Reading a Nanobody Interface with a DUF2750 Protein

The starting design is a 125-residue nanobody set against a DUF2750 domain-containing protein from Planctobacterium marinum. All structures here are modelled, and every reported effect comes from computation rather than measurement.

Target sequence: MDKNIQDLLNQPAEQRYNYLINQVKQHQQIWILADDVGAVMFNSEQEDCIGIWPDEAMAQLWCTDDWDHCKPMPITIDKWLKDWIPGLEEDEVSILVMPDSNDEGVVVEPWELAERLK

Starting nanobody: QVQLVESGGGVVQTGDSLMLSCTVSGHIFSTLSSGWFRQTPRKQREFVAAIRRRGGSTIYGNSVKGRFTVSRDNAKNMVYLRMNSLKPEDTAVYFCAVGRLTIVGGIPIHNWLYWGQGTQVTVSS

Predicted structure:
């Protein structure tokens, strides 16, 4: 395991959120987890969430145990803002940002993330 | 308690049709979307079909598109899978599941919460 990735995942959730925003703006894409059905949803504190990661390597770390059948999938910022944000808002799906080993991370509404990415 | 019981499996010939049913006990059926999966001994569980609780939007795995049809009856708490043009490759244990499902950006987003015990479908040459 990359020591730099491990150190980042040990940081507080809000710091991971700031890191994700910077990386997504720089690379112009967001990573999610997908399987043969489609994107996988997380249940975090009684909320339906989709997990997001700043790059393939970090999303790949989640493809273990219960998620070992998943693969990272990139979404461009343009498609994210145009198609995903409105759809997630309509179906009341929240966003879980870079969850740690306890499945914890910042949970934001799609419009909040969109504002940070603009 | 939520229990899912599949029925309608059996042995059929290549080219035949078969309809599977799944009865879902409990009050939460109307709040959940439904799906079908299948499993052979040597492979991971494969997605077959799903139908949203509202509006009836359906999604199919690539290997069954055009041959299988999923439907549900909310009044009876039942989910159906009509399988046409069956092939030996369709031989598997078929599982009913219920959970959360939405479609965003043309892609399903899902979490399957409850599963049945499965029913065997065998397609002979």
């Amino acid at each position: 395991m990359d020591k730099n990735i491990q150190d980042l995942l040990n940081q507080p959730a809000e710091q991971r959120y700031n890191y994700l925003i910077n990386q997504v703006k720089q690379h112009q894409q967001i990573w999610i987890l997908a399987d043969d059905v489609g994107a996988v949803m997380f249940n975090s504190e009684q909320e339906d969430c989709i997990g997001i990661w700043p790059d393939e390597a970090m999303a790949q770390l989640w493809c273990t145990d219960d998620w070992d059948h998943c693969k990272p999938m990139p979404i461009t910022i343009d498609k994210w803002l145009k198609d995903w944000i409105p759809g997630l808002e309509e179906d009341e799906v929240s966003i879980l940002v870079m969850p740690d080993s306890n499945d914890e991370g910042v949970v934001v509404e799609p419009w909040e993330l969109a504002e940070r990415l603009k | 308690q939520v229990q899912l019981v599949e029925s309608g499996g059996g042995v059929v010939q290549t080219g035949d049709s078969l309809m599977l049913s799944c009865t879902v006990s409990g009050h939460i059926f109307s709040t959940l979307s439904s799906g079908w999966f299948r499993q052979t001994p040597r492979k991971q569980r494969e997605f077959v079909a799903a139908i949203r609780r509202r509006g009836g939007s359906t999604i199919y795995g690539n290997s069954v598109k055009g041959r299988f049809t999923v439907s549900r009856d909310n009044a009876k708490n039942m989910v159906y899978l009509r399988m046409n043009s069956l092939k030996p490759e369709d031989t598997a244990v078929y599982f009913c599941a219920v959970g959360r499902l939405t479609i965003v950006g043309g892609i399903p987003i899902h979490n399957w919460l409850y599963w049945g015990q499965g029913t065997q479908v065998t397609v002979s040459s």

Numbering is sequential along each chain, with no antibody scheme applied. The nanobody's CDR3 loop makes most of the contacts. Its Pro108 and His110 form backbone hydrogen bonds with a target strand at Ala39 and Met41, while its Val104, Ile107 and Ile109 gather around target Trp84 on a helix. Binder Arg100 forms a salt bridge with target Asp48, as does Arg52 of CDR2 with target Asp91. Framework Phe37 and Phe47 rest on target Val37.

Substitutions are always in the nanobody, and the residues they touch are the target's. Each mutant is built on and compared with the current lead, at first the starting design.

Ile107 lies against Gly38, Met73 and Trp84, while His110 hydrogen-bonds to Asp35 and lines the target strand. Would you expect Ile107 to Val with His110 to Met to help engagement? No, it is predicted to hinder it severely. The model finds no reliable placement for this mutant. Methionine cannot replace histidine's side-chain hydrogen bond and valine has less reach, so either could be responsible.

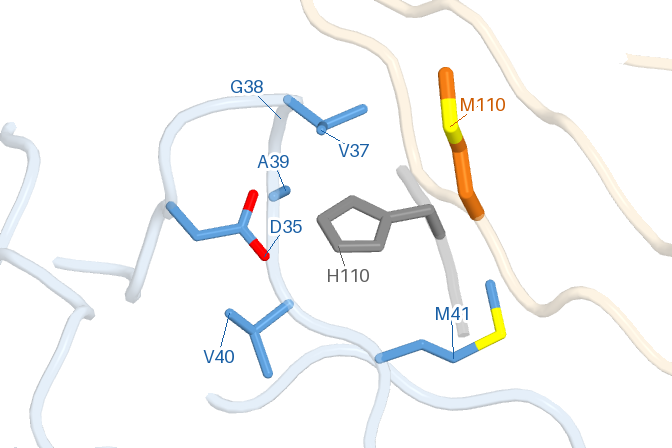
His110 to Met near target Asp35 and Val37 through Met41, with the old side chain gray, the new one orange and the target's residues blue. Dashes in these pictures mark polar contacts in a single prediction; the text counts only contacts that most of the models share.

Asn111 only grazes Met41 and Asn43. Imagine a mutant differing only by Asn111 to Arg: how would its affinity compare? Predicted affinity is higher, and it becomes the current lead. Arginine lies against both residues and forms a salt bridge with Asp48. Its length and charge probably outweigh a contact lost between binder Val104 and target Leu88.

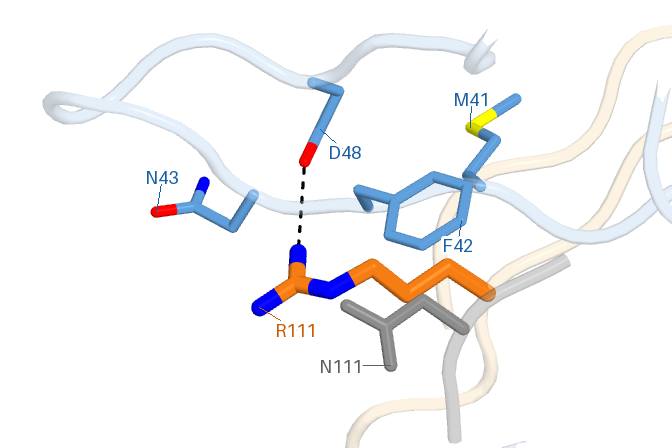
Asn111 to Arg, with target Met41, Phe42, Asn43 and Asp48.

Ile109 nestles among Ala39, Met41 and Trp84. Gain, loss or no change from Ile109 to Tyr? A large predicted loss, with no dependable model of the complex. A bulky ring with a polar tip is probably too much for this hydrophobic spot between strand and helix.

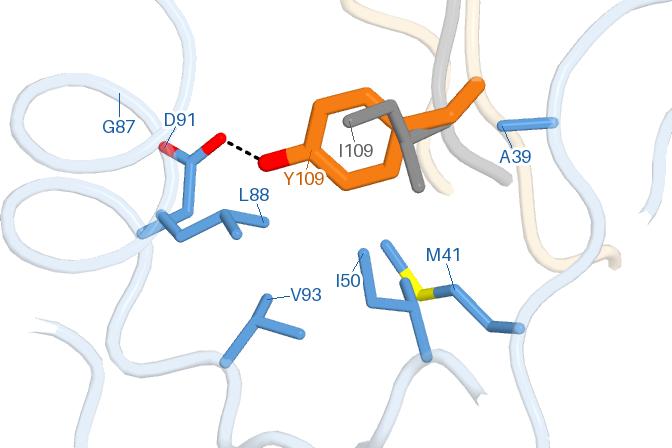
Ile109 to Tyr, with target Ala39, Met41, Ile50, Leu88 and nearby residues.

Leu101 skims Met41 and Asp91, while Arg111 touches Met41 and Asn43 and pairs with Asp48. Should Leu101 to Val with Arg111 to Lys help? No, modelled engagement weakens. Lysine keeps the salt bridge but loses Asn43, and valine makes no consistent contact, though binder His110 picks up target Val40. Arginine's broader tip may matter beyond its charge, but the substitutions cannot be separated.

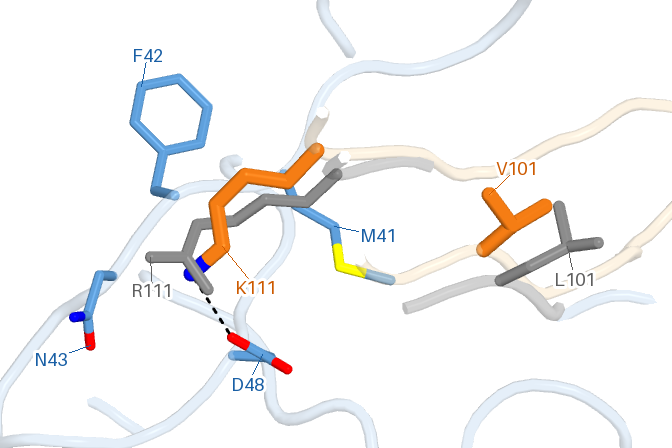
Arg111 to Lys and Leu101 to Val, with target Met41, Phe42, Asn43 and Asp48.

Arg54 in CDR2 just brushes Glu90, and Val104 now sits on Asp83, Trp84 and Gly87. How would a mutant with Arg54 to Lys and Val104 to Ile compare? Its computed affinity is higher, and both substitutions carry forward. Isoleucine also reaches Leu88, while lysine has no lasting contact. Fuller coverage of the helix is a plausible reason, though neither change is tested alone.

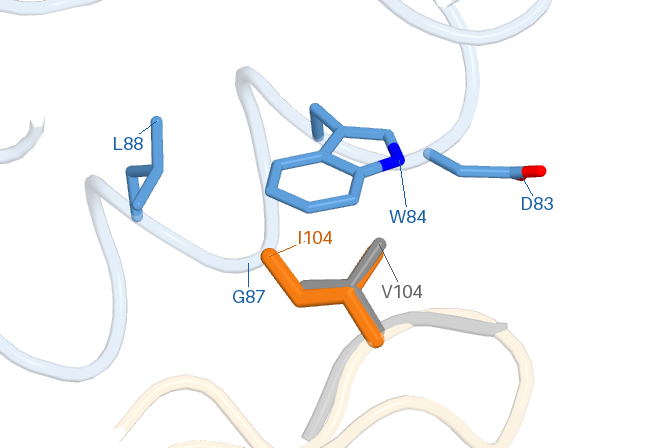
Val104 to Ile, with target Asp83, Trp84, Gly87 and Leu88.

Pro108 rests on Val37 and Gly38 and bonds through its backbone to Ala39. Is Pro108 to Leu a gain, a loss or neither? A predicted gain, giving a new current lead. Leucine keeps Val37 and the backbone bond but loses Gly38, and binder Arg100 leaves target Met41. The contacts do not explain the improvement; perhaps the loop settles more easily without proline's rigid ring.

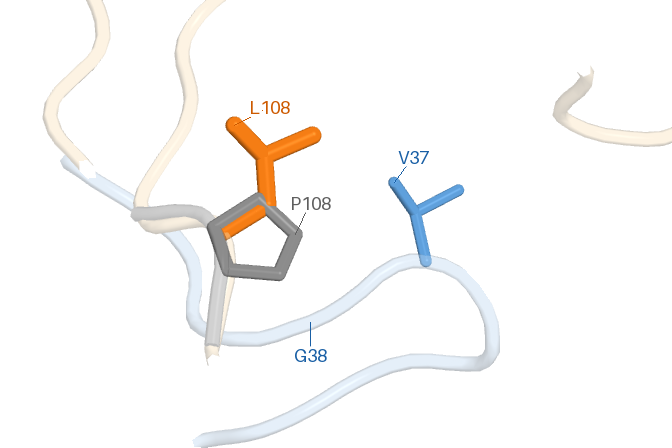
Pro108 to Leu, with target Val37 and Gly38.

Leu101 is still at the fringe of Met41 and Asp91, and Arg111 holds Met41, Asn43 and Asp48. Would Leu101 to Met with Arg111 to Asn aid engagement? No, it is expected to suffer greatly. Methionine stays as peripheral as leucine, while asparagine keeps only Met41. The missing salt bridge is the likely cause, consistent with the earlier gain from arginine alone.

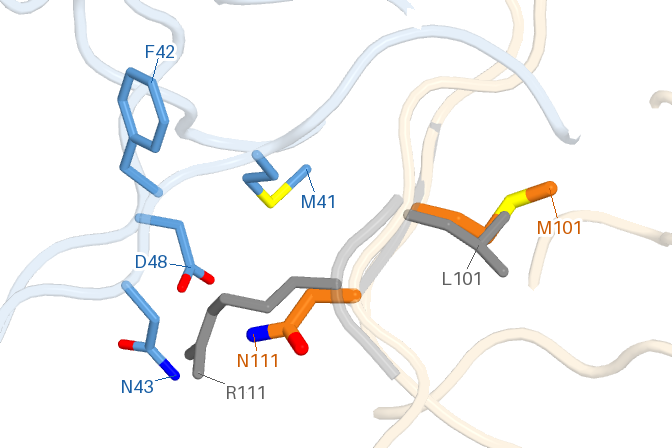
Arg111 to Asn and Leu101 to Met, with target Met41, Phe42, Asn43 and Asp48.

Thr102 hydrogen-bonds to Asp91, and Ile104 covers Asp83, Trp84, Gly87 and Leu88. Picture Thr102 to Asn together with Ile104 to Ala: where does affinity go? It is predicted to fall. Asparagine keeps Asp91, bonds to the Gly87 backbone and touches Leu88 and Val93. Binder Gly105 gains a backbone bond to Asp83, and binder Ile107 meets Ala39. Alanine, however, loses Asp83. Its smaller hydrophobic surface may cost more than the new contacts repay, though asparagine could share the blame.

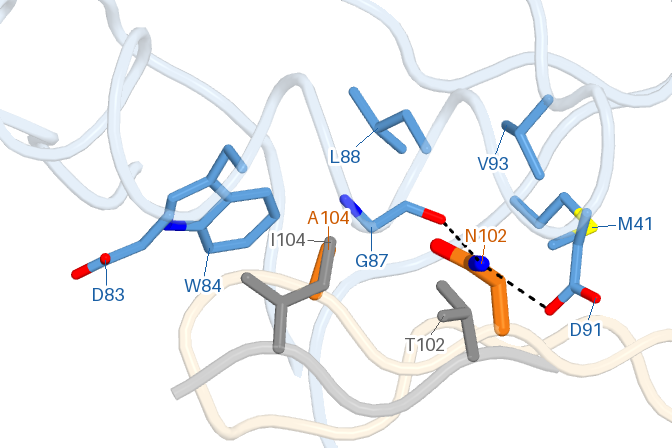
Thr102 to Asn and Ile104 to Ala, with target Asp83, Trp84, Gly87, Leu88, Asp91 and nearby residues.

With Leu101 skirting Met41 and Asp91 and Ile104 on the helix around Trp84, do Leu101 to Lys and Ile104 to Val bring gain, loss or no change? A large computed loss, with no trustworthy binding arrangement. Earlier leads accommodate Val104, so suspicion falls on the new charge at 101, although this mutant does not isolate it.

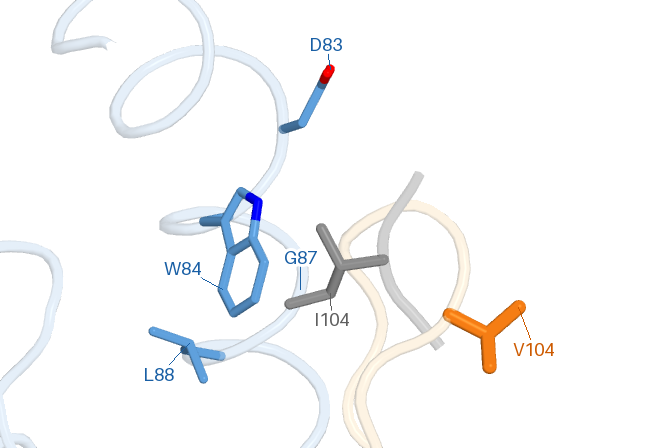
Ile104 to Val, with target Asp83, Trp84, Gly87 and Leu88.

Thr102 bonds to Asp91, while Leu108 touches Val37 and the Ala39 backbone. Would you expect Thr102 to Lys with Leu108 to Phe to help? No, predicted engagement drops sharply. Lysine bridges to Asp48, bonds to the Asp91 backbone and touches Met41 and Val93, while phenylalanine loses Val37. Binder Arg52 also gives up its salt bridges to Glu90 and Asp91, and binder Ile104 slips off Asp83. The larger side chains may shift the nanobody, trading established contacts for new ones.

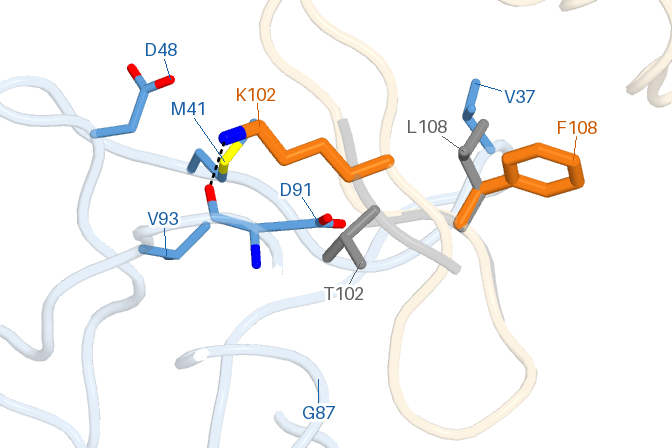
Thr102 to Lys and Leu108 to Phe, with target Val37, Met41, Asp48, Asp91 and nearby residues.

In the current lead, Arg52 forms salt bridges with Glu90 and Asp91. If the only difference is Arg52 to Tyr, how does affinity compare? It is modelled as far lower. Tyrosine touches and hydrogen-bonds to Asp91, but a neutral hydroxyl seems a poor substitute for a positive charge beside these acidic residues.

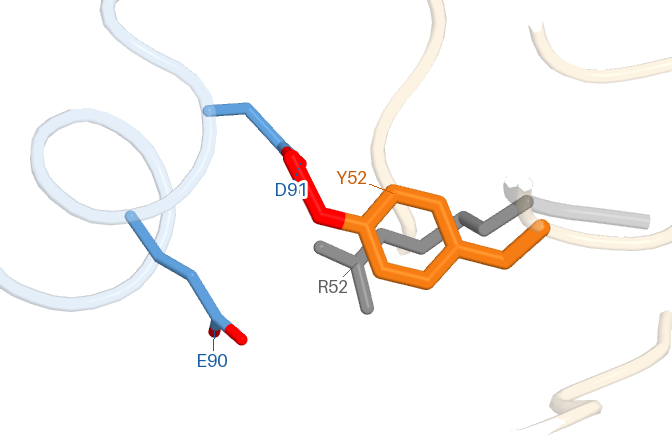
Arg52 to Tyr, with target Glu90 and Asp91.

Arg100 leans on Asp48 and forms a salt bridge with it, while Leu101 hardly reaches Met41 and Asp91. Gain, loss or no change from Arg100 to Tyr with Leu101 to Ile? Essentially no predicted change, so the current lead stays. Tyrosine touches Asp48 without the salt bridge, isoleucine remains marginal, and binder Thr102 gains target Met41. Arg100's charge may be dispensable because binder Arg111 also serves Asp48.

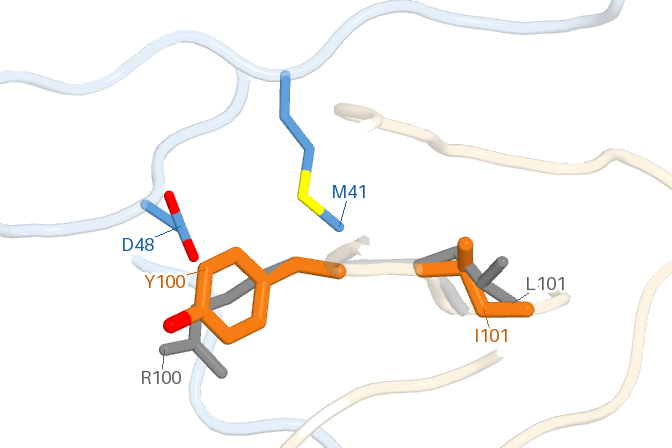
Arg100 to Tyr and Leu101 to Ile, with target Met41 and Asp48.

Ile109 still sits among Ala39, Met41 and Trp84. Would Ile109 to Leu improve engagement? Yes, it is predicted to, and this mutant becomes the current lead. Leucine exchanges Trp84 for Val40 and Ile50, and binder Arg111 gains target Phe42. The size is unchanged, so different branching probably eases the fit against the strand.

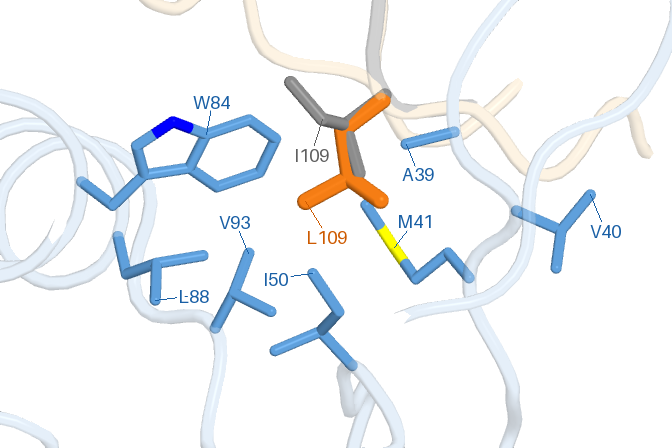
Ile109 to Leu, with target Ala39, Val40, Met41, Ile50, Trp84 and nearby residues.

Leu109 touches Ala39, Val40, Met41 and Ile50, while Trp112 has no regular contact. How would a mutant with Leu109 to Val and Trp112 to Phe compare? Expected affinity is higher, and both substitutions are kept. Valine returns to the partners isoleucine had, Ala39, Met41 and Trp84, and phenylalanine stays clear of the target. The contacts leave this gain unexplained, and it could come from either position.

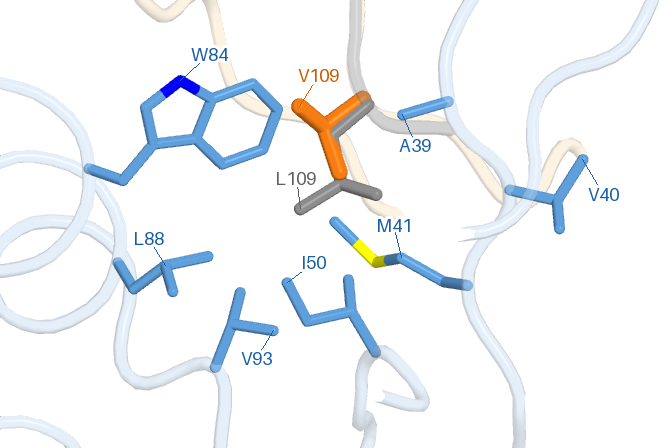
Leu109 to Val, with target Ala39, Val40, Met41, Ile50, Trp84 and nearby residues.

Arg52 pairs with Glu90 and Asp91, and His110 bonds to Asp35 while lining the strand. Do Arg52 to His and His110 to Tyr give a gain, a loss or neither? A predicted loss. Tyrosine preserves the Asp35 and backbone bonds and packs more widely, whereas histidine at 52 keeps only Asp91, without a salt bridge. Lost charge is the likelier cause, echoing Arg52 to Tyr, but the effect at 110 is not isolated.

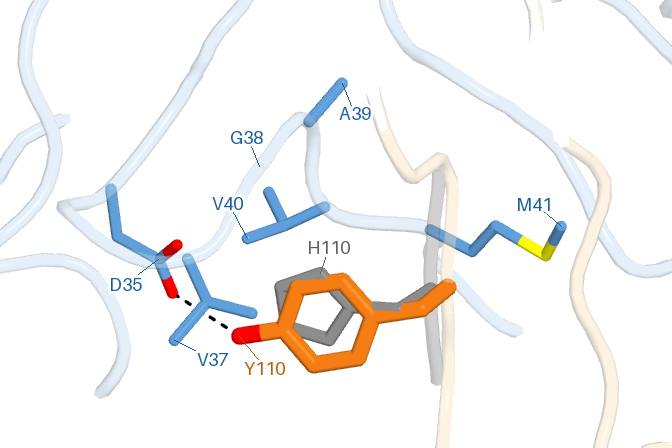
His110 to Tyr, with target Asp35 and Val37 through Met41.

The best design overall carries Arg54 to Lys, Val104 to Ile, Pro108 to Leu, Ile109 to Val, Asn111 to Arg and Trp112 to Phe. It is predicted to bind far better than the start, with a confidently modelled interface.

Its sequence: QVQLVESGGGVVQTGDSLMLSCTVSGHIFSTLSSGWFRQTPRKQREFVAAIRRKGGSTIYGNSVKGRFTVSRDNAKNMVYLRMNSLKPEDTAVYFCAVGRLTIIGGILVHRFLYWGQGTQVTVSS

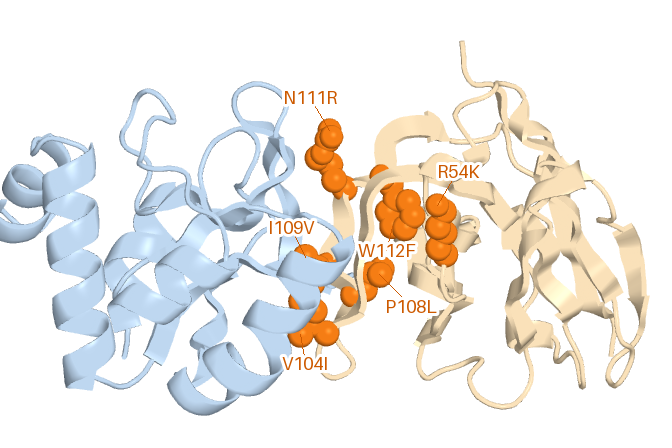
The whole final complex, with the target pale blue, the binder pale orange and side chains that differ from the start as orange spheres.

For this target, the predictions favor a CDR3 whose backbone at 108 and 110 pairs with the target's Ala39 and Met41, with a side chain at 110 that can hydrogen-bond to target Asp35. They favor a compact aliphatic residue, valine or leucine, at binder position 109, leucine over proline at 108, and probably isoleucine at 104 against the target's Trp84 helix. Arginine is preferred at binder position 52, facing target Glu90 and Asp91, and at 111, facing target Asp48, while the charge at 100 looks less important. The clearest things to avoid are tyrosine at 109 and removing either of those preferred arginines. More tentatively, since the evidence comes from paired substitutions, the predictions favor keeping threonine at 102 and keeping lysine away from 101.